Review of a minibinder against a Pseudonocardia winged helix-turn-helix protein

The target was a winged helix-turn-helix domain-containing protein from Pseudonocardia, possibly just one domain of it.

Target sequence: MGESGEQRRALTELLAIVGTSKAGDRLPAERRLAEQLGVSRSAVRHALRELSRHELIATRRQAGSFVTAPGPAAVPGAVTSRA

Starting minibinder: MKEREKLYEFLIELIEDMKEFYEKEAKKEKKKEKAERYARVVKALEIIKEMVEKNREEVPLEEILNTIRVLVENDGGYKKGERRLREFIKKLEQ

This is the structural model for those sequences.
């Protein structure tokens, strides 16, 4: 109940942040996000994992999490190509 | 009960309409950065839809609407998303 509520709040807040960000923008560290959002670090980590699953962020070792460019940048066949 | 089901259906319908709106905006947008922003809004709305579906019995209406409001207010699209959202919210307030 309380933890699922924290996980939900962390996810919705991070969705708003990422959804309004530019590709390549760096997210604050997990600790700072937890403080800013008033949730546990584990709730933030859960939310970051969900964003990563949907390719809205990518996490780089030792550098943090970054907003990705969702879409076919690496998959040219995602949209029907013209002849 | 009935009220929860109506809220659930309203939110699903709103999210699907907003996703379709931003998908169309992304396809016609000439600026790469703005098209990418619209596409991220679509992805965010998909996650929100999953969240609503998982919480069918206890839909967090205000939190969901606030999240969507922030997304549309910051999409760089000259308030088109805001107007579409406002029209949907007006139906709820009747």
């Amino acid at each position: 109940m309380g933890e699922s509520g924290e996980q939900r709040r962390a996810l919705t807040e991070l969705l708003a942040i990422v959804g309004t960000s530019k590709a390549g923008d760096r997210l604050p560290a997990e600790r700072r996000l937890a403080e800013q959002l008033g949730v546990s670090r584990s709730a933030v980590r859960h939310a970051l994992r969900e964003l990563s699953r949907h390719e809205l962020i990518a996490t780089r070792r030792q550098a943090g999490s970054f907003v990705t460019a969702p879409g076919p940048a690496a998959v040219p066949g995602a949209v029907t190509s013209r002849a | 009960m009935k009220e929860r089901e109506k809220l659930y259906e309203f939110l699903i319908e709103l999210i699907e309409d907003m996703k379709e709106f931003y998908e169309k905006e992304a396809k016609k947008e000439k600026k790469k950065e703005k098209a990418e922003r619209y596409a991220r809004v679509v992805k965010a709305l998909e996650i929100i839809k999953e969240m609503v579906e998982k919480n069918r019995e206890e839909v967090p209406l205000e939190e969901i609407l606030n999240t969507i409001r922030v997304l549309v207010e910051n999409d760089g699209g000259y308030k088109k998303g805001e107007r579409r959202l406002r029209e949907f919210i007006k139906k709820l307030e009747q």

No binding measurements entered into this review; every structure and every effect described is a prediction.

The first mutant combined E36I, A39P, I48V and P60V, and it ranked level with the starting design, which remained the parent sequence. The binder's Ala39 had rested against target Pro70, whereas proline there made no stable contact. Valines at 48 and 60 only grazed target Leu15 and Arg8, where the original residues had packed, and position 36 stayed marginal. Meanwhile the binder's Lys43 and Glu50 formed salt bridges with target Glu55 and Arg53, which may have offset the looser packing.

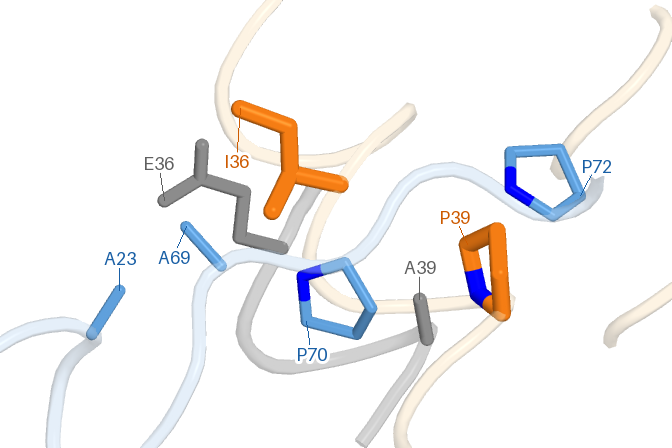
E36I and A39P near target Ala23, Ala69, Pro70 and Pro72, with old side chains in gray, new ones in orange and target residues in blue. Only one of the repeated predictions is pictured each time, with dashes for its possible hydrogen bonds; the discussion ignores those that don't recur across predictions.

K31D with N74H was predicted to leave binding about the same, and neither was kept. Binder position 31, in a loop, had no lasting contact with the target as either lysine or aspartate. On helix 3, His74 lay against target Thr20 just as Asn74 had.

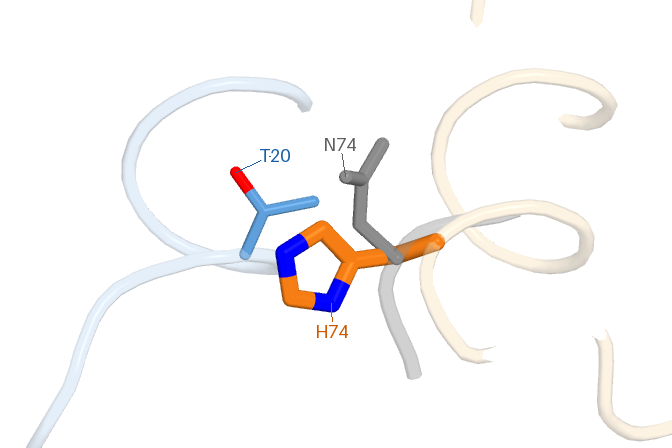
N74H beside target Thr20.

A39S, R40T, E63Y and L71I together were computed to be strongly unfavorable. The mutant could not be placed on the target with confidence, so only the old contacts offered clues. The binder's Arg40 had hydrogen bonded to the backbone of target Val18 and Ser21 while lying against Lys22, Leu56, Val67 and Pro70, a reach that threonine cannot match. The mutant also removed the salt bridge from binder Glu63 to target Arg8 and altered the residues facing target Pro70 and Gly19, so no single loss could be blamed.

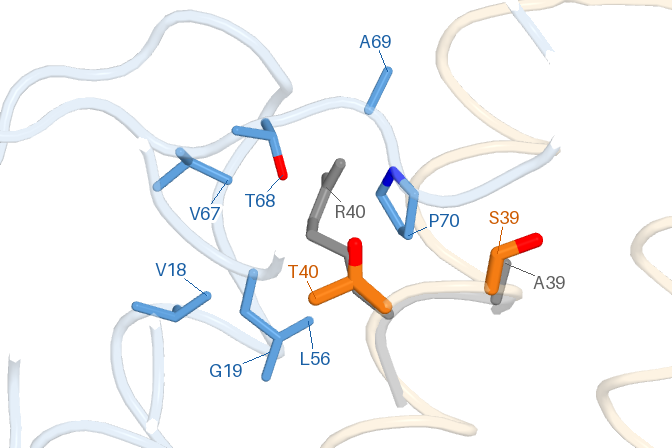
R40T and A39S, laid onto the parent's pose, near target Val18, Gly19, Leu56, Val67 and Pro70.

A39V on its own was predicted to boost binding, and this mutant became the parent sequence. Like the alanine before it, Val39 on binder helix 2 packed against target Pro70. Its extra methyl groups plausibly covered more of the nonpolar proline ring. The gain came even though binder Arg40 lost its hydrogen bond to target Val18 and binder Thr67 eased away from target Thr12.

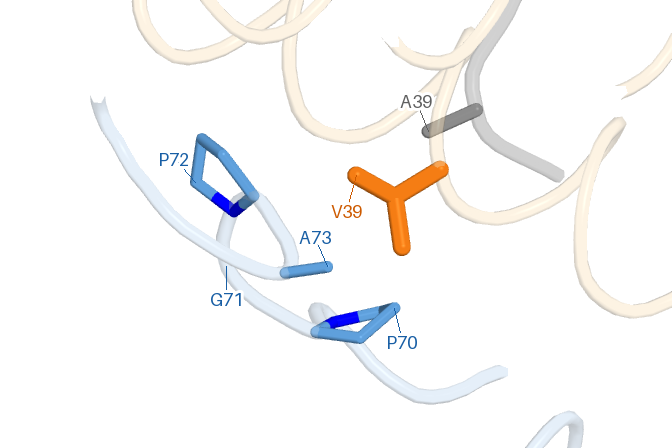
A39V with target Pro70, Gly71, Pro72 and Ala73.

The mutant carrying K43D and T67Y ranked far lower than the new parent. It had no reliable bound arrangement. The binder's Lys43 had packed against target Leu56; aspartate lacks that long aliphatic stem and would bring a negative charge near target Glu55. Binder Thr67 had sat lightly against target Thr12, Leu15 and Ala16, where a tyrosine ring might not fit. Either mutation could have been responsible.

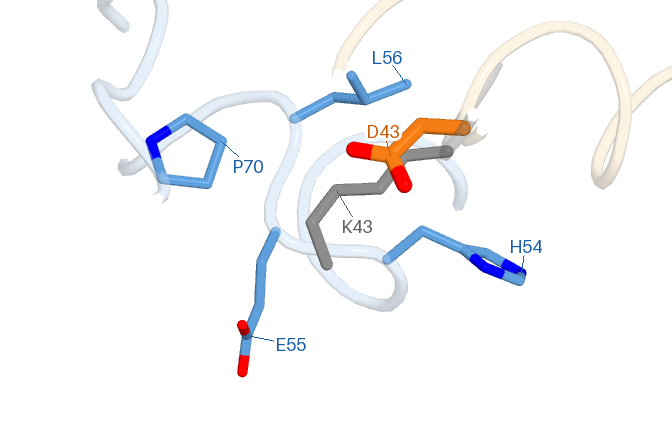
K43D, laid onto the parent's pose, near target His54, Glu55, Leu56 and Pro70.

A35M was computed to be neutral and was not carried forward. The binder's Ala35 had only brushed target Pro72, and methionine only brushed Pro70, although binder Thr67 regained its packing on target Thr12. A longer nonpolar side chain apparently found little to settle against from this position.

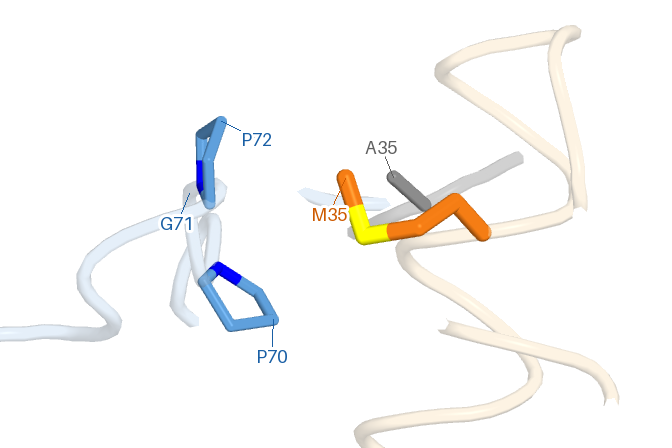
A35M near target Pro70, Gly71 and Pro72.

Combining A44G, E50T, P60Y and V70Y was predicted to diminish binding sharply. The binder's Glu50 had made a salt bridge with target Arg53 and a hydrogen bond with His54, despite lying near the target's own Glu50, and threonine kept neither interaction. The tyrosines at 60 and 70 met the same target residues as their predecessors, Arg8 and Ala16. Gly44 remained at the margin of target Leu15 and Leu56, but glycine tends to destabilize a helix. The lost polar contacts and a weakened helix 2 were both possible causes.

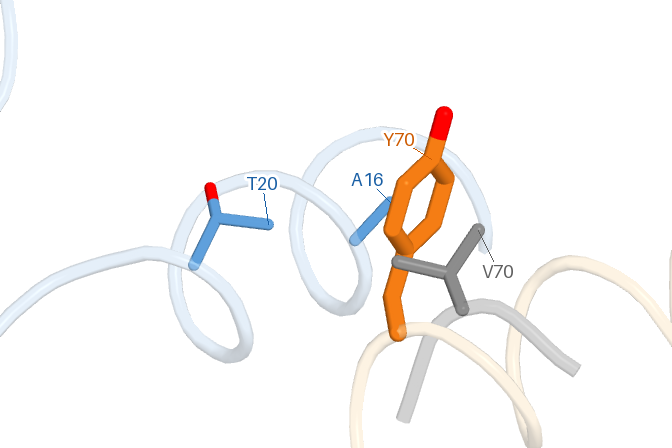
V70Y beside target Ala16 and Thr20.

Tested alone, N74H ranked alongside the parent sequence, which stayed as it was. Histidine and asparagine both packed against target Thr20, so this site on binder helix 3 seemed to accept either medium-sized polar side chain.

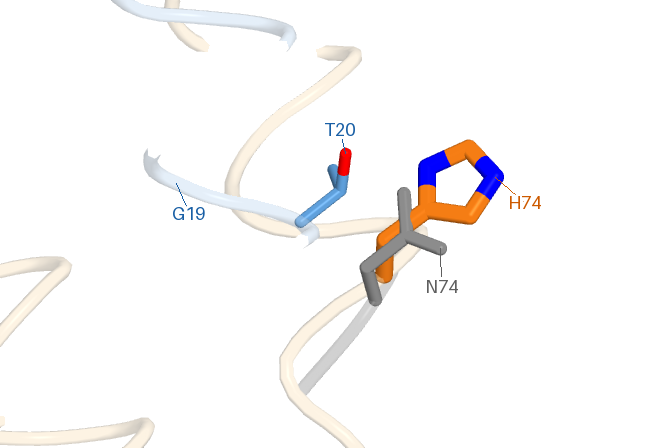
N74H with target Gly19 and Thr20.

I47V likewise left predicted binding essentially unchanged and was not adopted. The binder's Ile47 had occupied a largely hydrophobic patch formed by target Leu11, Leu15, Leu51 and His54. Valine, shorter by one carbon, no longer reached Leu51 but held the rest, suggesting that this one contact was dispensable.

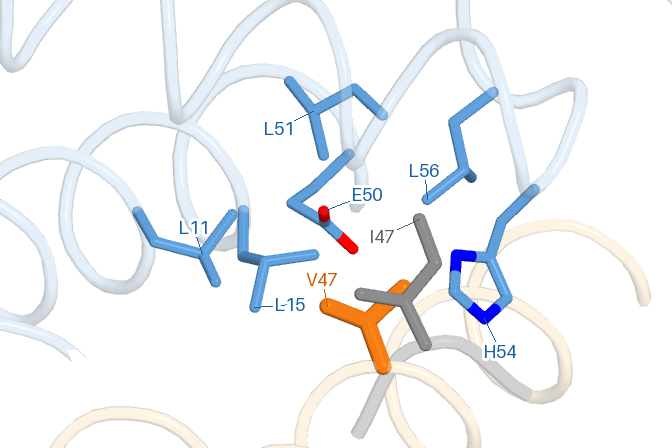
I47V among target Leu11, Leu15, Glu50, Leu51, His54 and Leu56.

A mutant with K27T, R40Y, I47F and N55H was computed to be highly unfavorable. The binder's Tyr40 still lay against target Leu56 and Val67 and hydrogen bonded to the Leu56 backbone, but arginine's bond to the Ser21 backbone was gone. Thr27 gave up the packing on target Pro76, and His55 the hydrogen bond to target Arg8. Phe47 touched more of the target than isoleucine had, while binder Lys43 came off target Leu56. The aromatic rings' added contacts evidently did not rescue the mutant, though the damage could not be traced to one mutation.

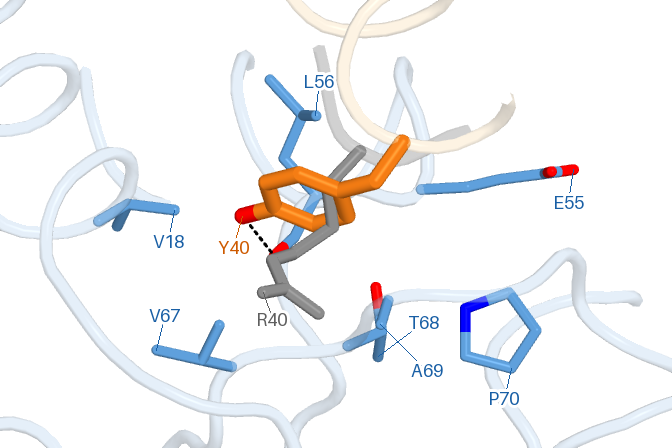
R40Y among target Val18, Leu56, Val67, Thr68 and Pro70.

K27R paired with L71T made no appreciable difference to the ranking, and the parent sequence stood. The binder's Lys27 had packed on target Pro76, whereas arginine merely skimmed Pro72, and Thr71 lost leucine's contact with target Gly19. Binder Arg40 also lost its bond to target Ser21. New packing elsewhere, including binder Val42 on target Val75 and binder Thr67 on target Leu15, may have balanced these losses.

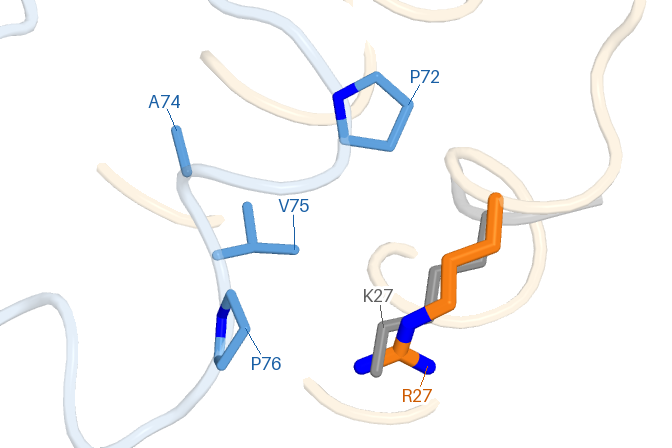
K27R near target Pro72, Ala74, Val75 and Pro76.

With R40S, A44Y, I47G and L71F, the design ranked far below the parent sequence. No trustworthy complex emerged. Serine could hardly replace the long reach of binder Arg40, and glycine at 47 left no side chain for the patch around target Leu11 and Leu15. Tyrosine at 44 and phenylalanine at 71 also put rings where smaller residues had faced target Leu15 and Gly19. The mutant probably opened gaps and created crowding at once.

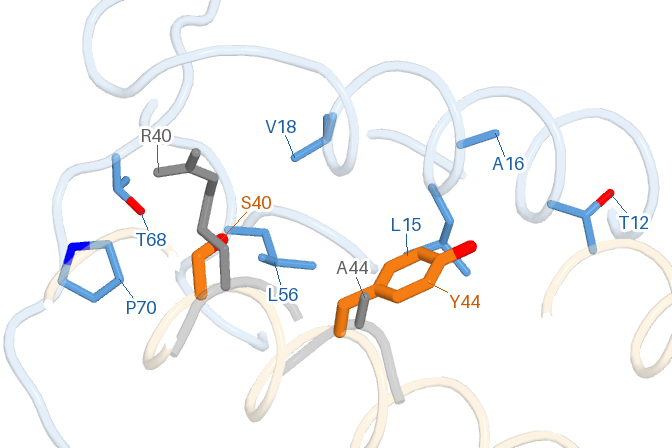
R40S and A44Y, laid onto the parent's pose, near target Leu15, Val18, Leu56, Thr68 and Pro70.

K19I, E36S, V70A and N74H were computed to be favorable as a group, and all four passed into the parent sequence. The binder's Glu36 had packed on target Ala69, and the smaller serine lay against both Ala69 and Pro70. Ala70 touched target Ala16 more lightly than valine had, His74 stayed on target Thr20, and position 19 remained out of contact. Binder Arg40 recovered its bond to the target's Val18 backbone and binder Ala44 settled onto target Leu15, although binder Glu50 lost its bond to target His54. Smaller side chains may have let the helices seat more closely. N74H had been neutral alone, and none of the other three was isolated.

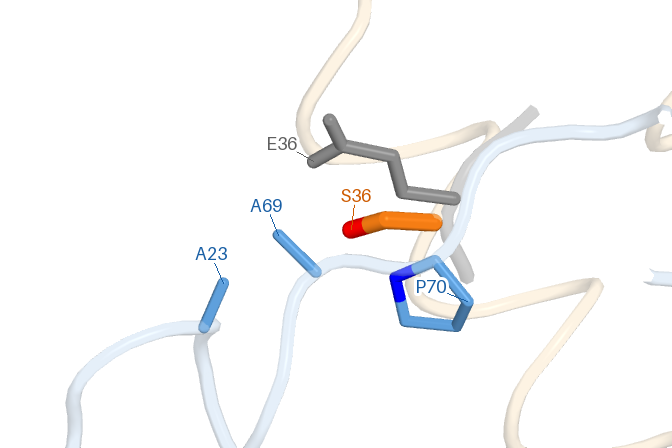
E36S with target Ala23, Ala69 and Pro70.

The combination of E33L, R40E, K43Q and E46K was predicted to diminish binding severely. Its position on the target was left uncertain. In the parent, binder Arg40 had hydrogen bonded to the backbone of target Val18, Ser21 and Thr68. Glutamate is shorter, oppositely charged and unable to donate hydrogen bonds to backbone carbonyls, which made R40E the leading suspect. However, the mutant also replaced Lys43 on target Leu56, Glu46 on target Pro76 and Glu33 at the edge of target Lys22.

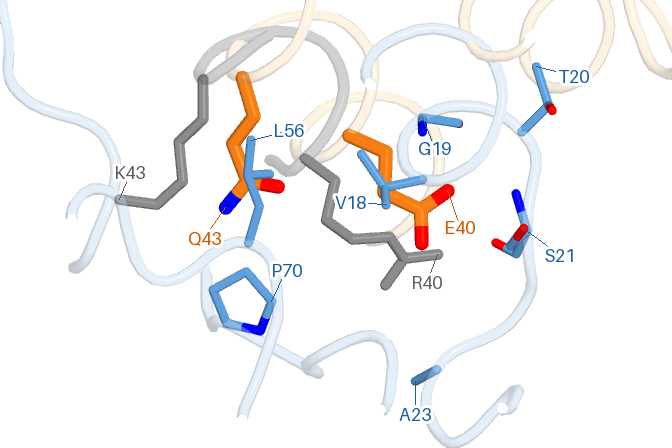
R40E and K43Q, laid onto the parent's pose, near target Val18, Gly19, Ser21, Leu56 and Pro70.

E23K with K27R ranked higher, and the pair was carried forward. Both sat on binder helix 1, facing the target's C-terminal tail. Lys23 packed against target Val75 as glutamate had, while position 27 traded a faint contact with target Pro72 for faint ones with Pro76 and Gly77. These small shifts did not explain the gain, and K27R had earlier appeared in a neutral mutant.

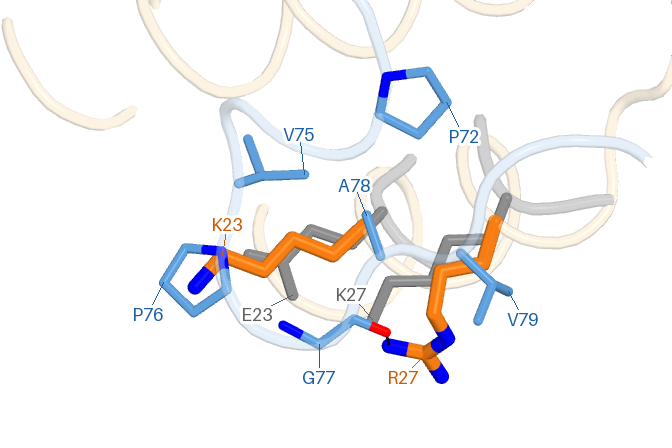
E23K and K27R near target Pro72, Val75, Pro76 and Gly77.

E53L was computed to be unfavorable and was dropped. Neither glutamate nor leucine at this position on binder helix 2 held a contact with the target. Elsewhere, binder Met51 gained packing on target Thr12 and binder Thr67 lost it on target Leu15. The contacts gave no clear cause, though an exposed hydrophobic residue in place of a charged one may have suited the helix surface poorly.

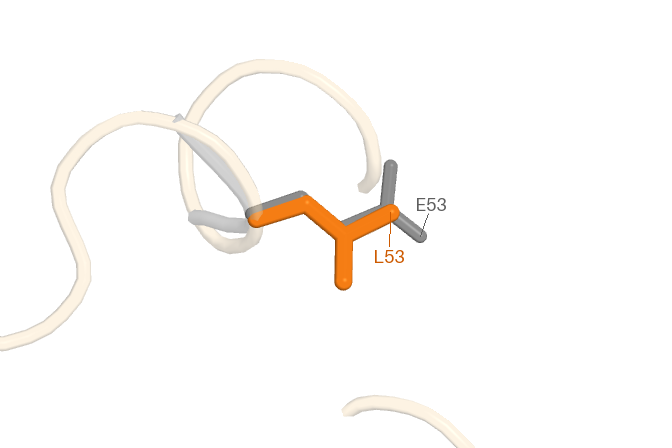
E53L, with no target residue close enough to be drawn.

Together, A26M and K31D were predicted to boost binding, and both joined the parent sequence. The binder's Ala26 had scarcely reached target Pro72, whereas the long, flexible methionine packed against both Pro72 and Val75. Binder Lys43 also gained packing on target Ala74, and binder Pro60 on target Arg9. Asp31 made no contact and had been part of a neutral mutant before, so Met26 was the likelier contributor, although it was never tested alone.

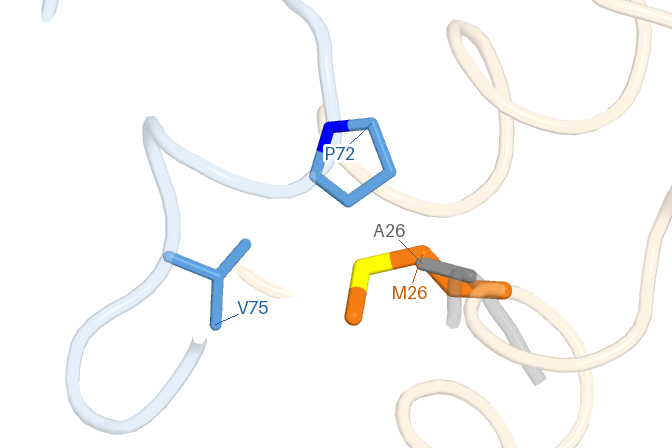
A26M with target Pro72 and Val75.

R37K and E58D, both conserving charge, together ranked lower than the parent sequence. The binder's Arg37 had packed against target Gly19, but lysine only grazed Gly19 and Ser21. Asp58 kept the backbone hydrogen bond that Glu58 had made to target Arg8. The visible loss was therefore at 37, where arginine's flat guanidinium group may have covered the exposed glycine better.

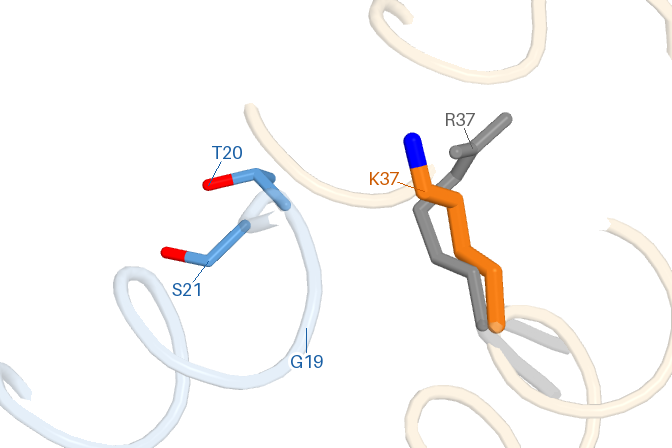
R37K near target Gly19, Thr20 and Ser21.

The mutant bearing V39F and R84K was predicted to diminish binding and was not retained. The binder's Phe39 packed on target Pro70 and Val75 as valine had, but binder Met26 lost target Pro72, and binder Ser36 and Arg40 both lost target Pro70. The larger ring may have pushed this target loop away from the neighboring side chains. Position 84, on binder helix 4, was out of contact with either residue.

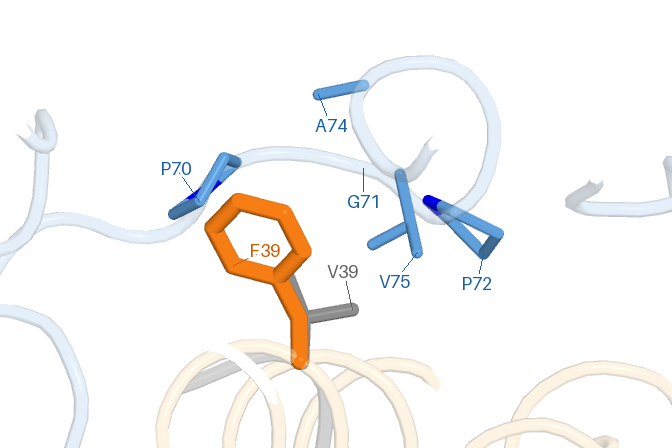
V39F among target Pro70, Gly71, Pro72, Ala74 and Val75.

The best design overall was thus the mutant that added A26M and K31D, which also carried K19I, E23K, K27R, E36S, A39V, V70A and N74H. It ranked far higher than the starting design, and its interface was predicted with confidence.

Final minibinder: MKEREKLYEFLIELIEDMIEFYKKEMRKEKDKEKASRYVRVVKALEIIKEMVEKNREEVPLEEILNTIRALVEHDGGYKKGERRLREFIKKLEQ

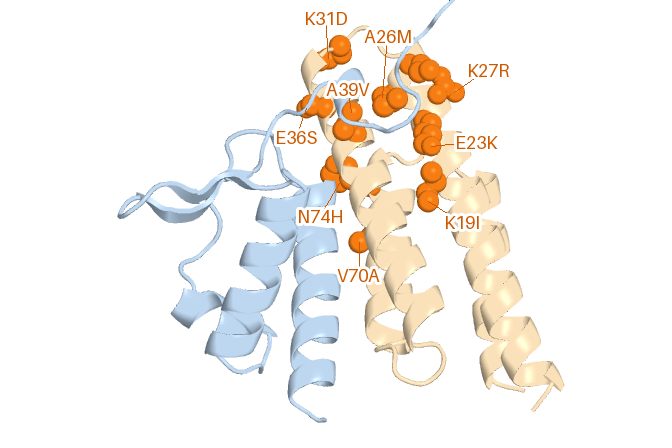
The final complex, with the target in pale blue, the binder in pale orange and side chains that differ from the start as orange spheres.

The predictions favored a binder anchored by helix 2, with arginine at 40 hydrogen bonding to the backbone of target Val18, Ser21 and Thr68 while packing on Leu56, Val67 and Pro70. Every mutant that replaced it ranked far lower, though each carried other mutations too. The same held for binder Lys43, which lay on target Leu56 and Ala74. The patch around target Leu11, Leu15 and His54 suited isoleucine or valine at binder position 47, supported by Ala44, Ile48 and Met51. On the binder's helix 3, Thr67 met target Thr12, Leu15 and Ala16, Leu71 covered Gly19, and either asparagine or histidine at 74 served against Thr20.

Along the target's Ala69 to Val75 stretch, the predictions favored side chains of matching size. Valine at binder position 39 was the only gain shown by a single mutation; serine at 36 and methionine at 26, along with keeping arginine at 37 against target Gly19, drew their support from combined mutants. The choices to avoid were leucine at 53 and, on the weaker evidence of combinations, aromatic rings at 39, 40, 44, 47 or 67, glycine at 44 or 47, and acidic residues at 40 or 43.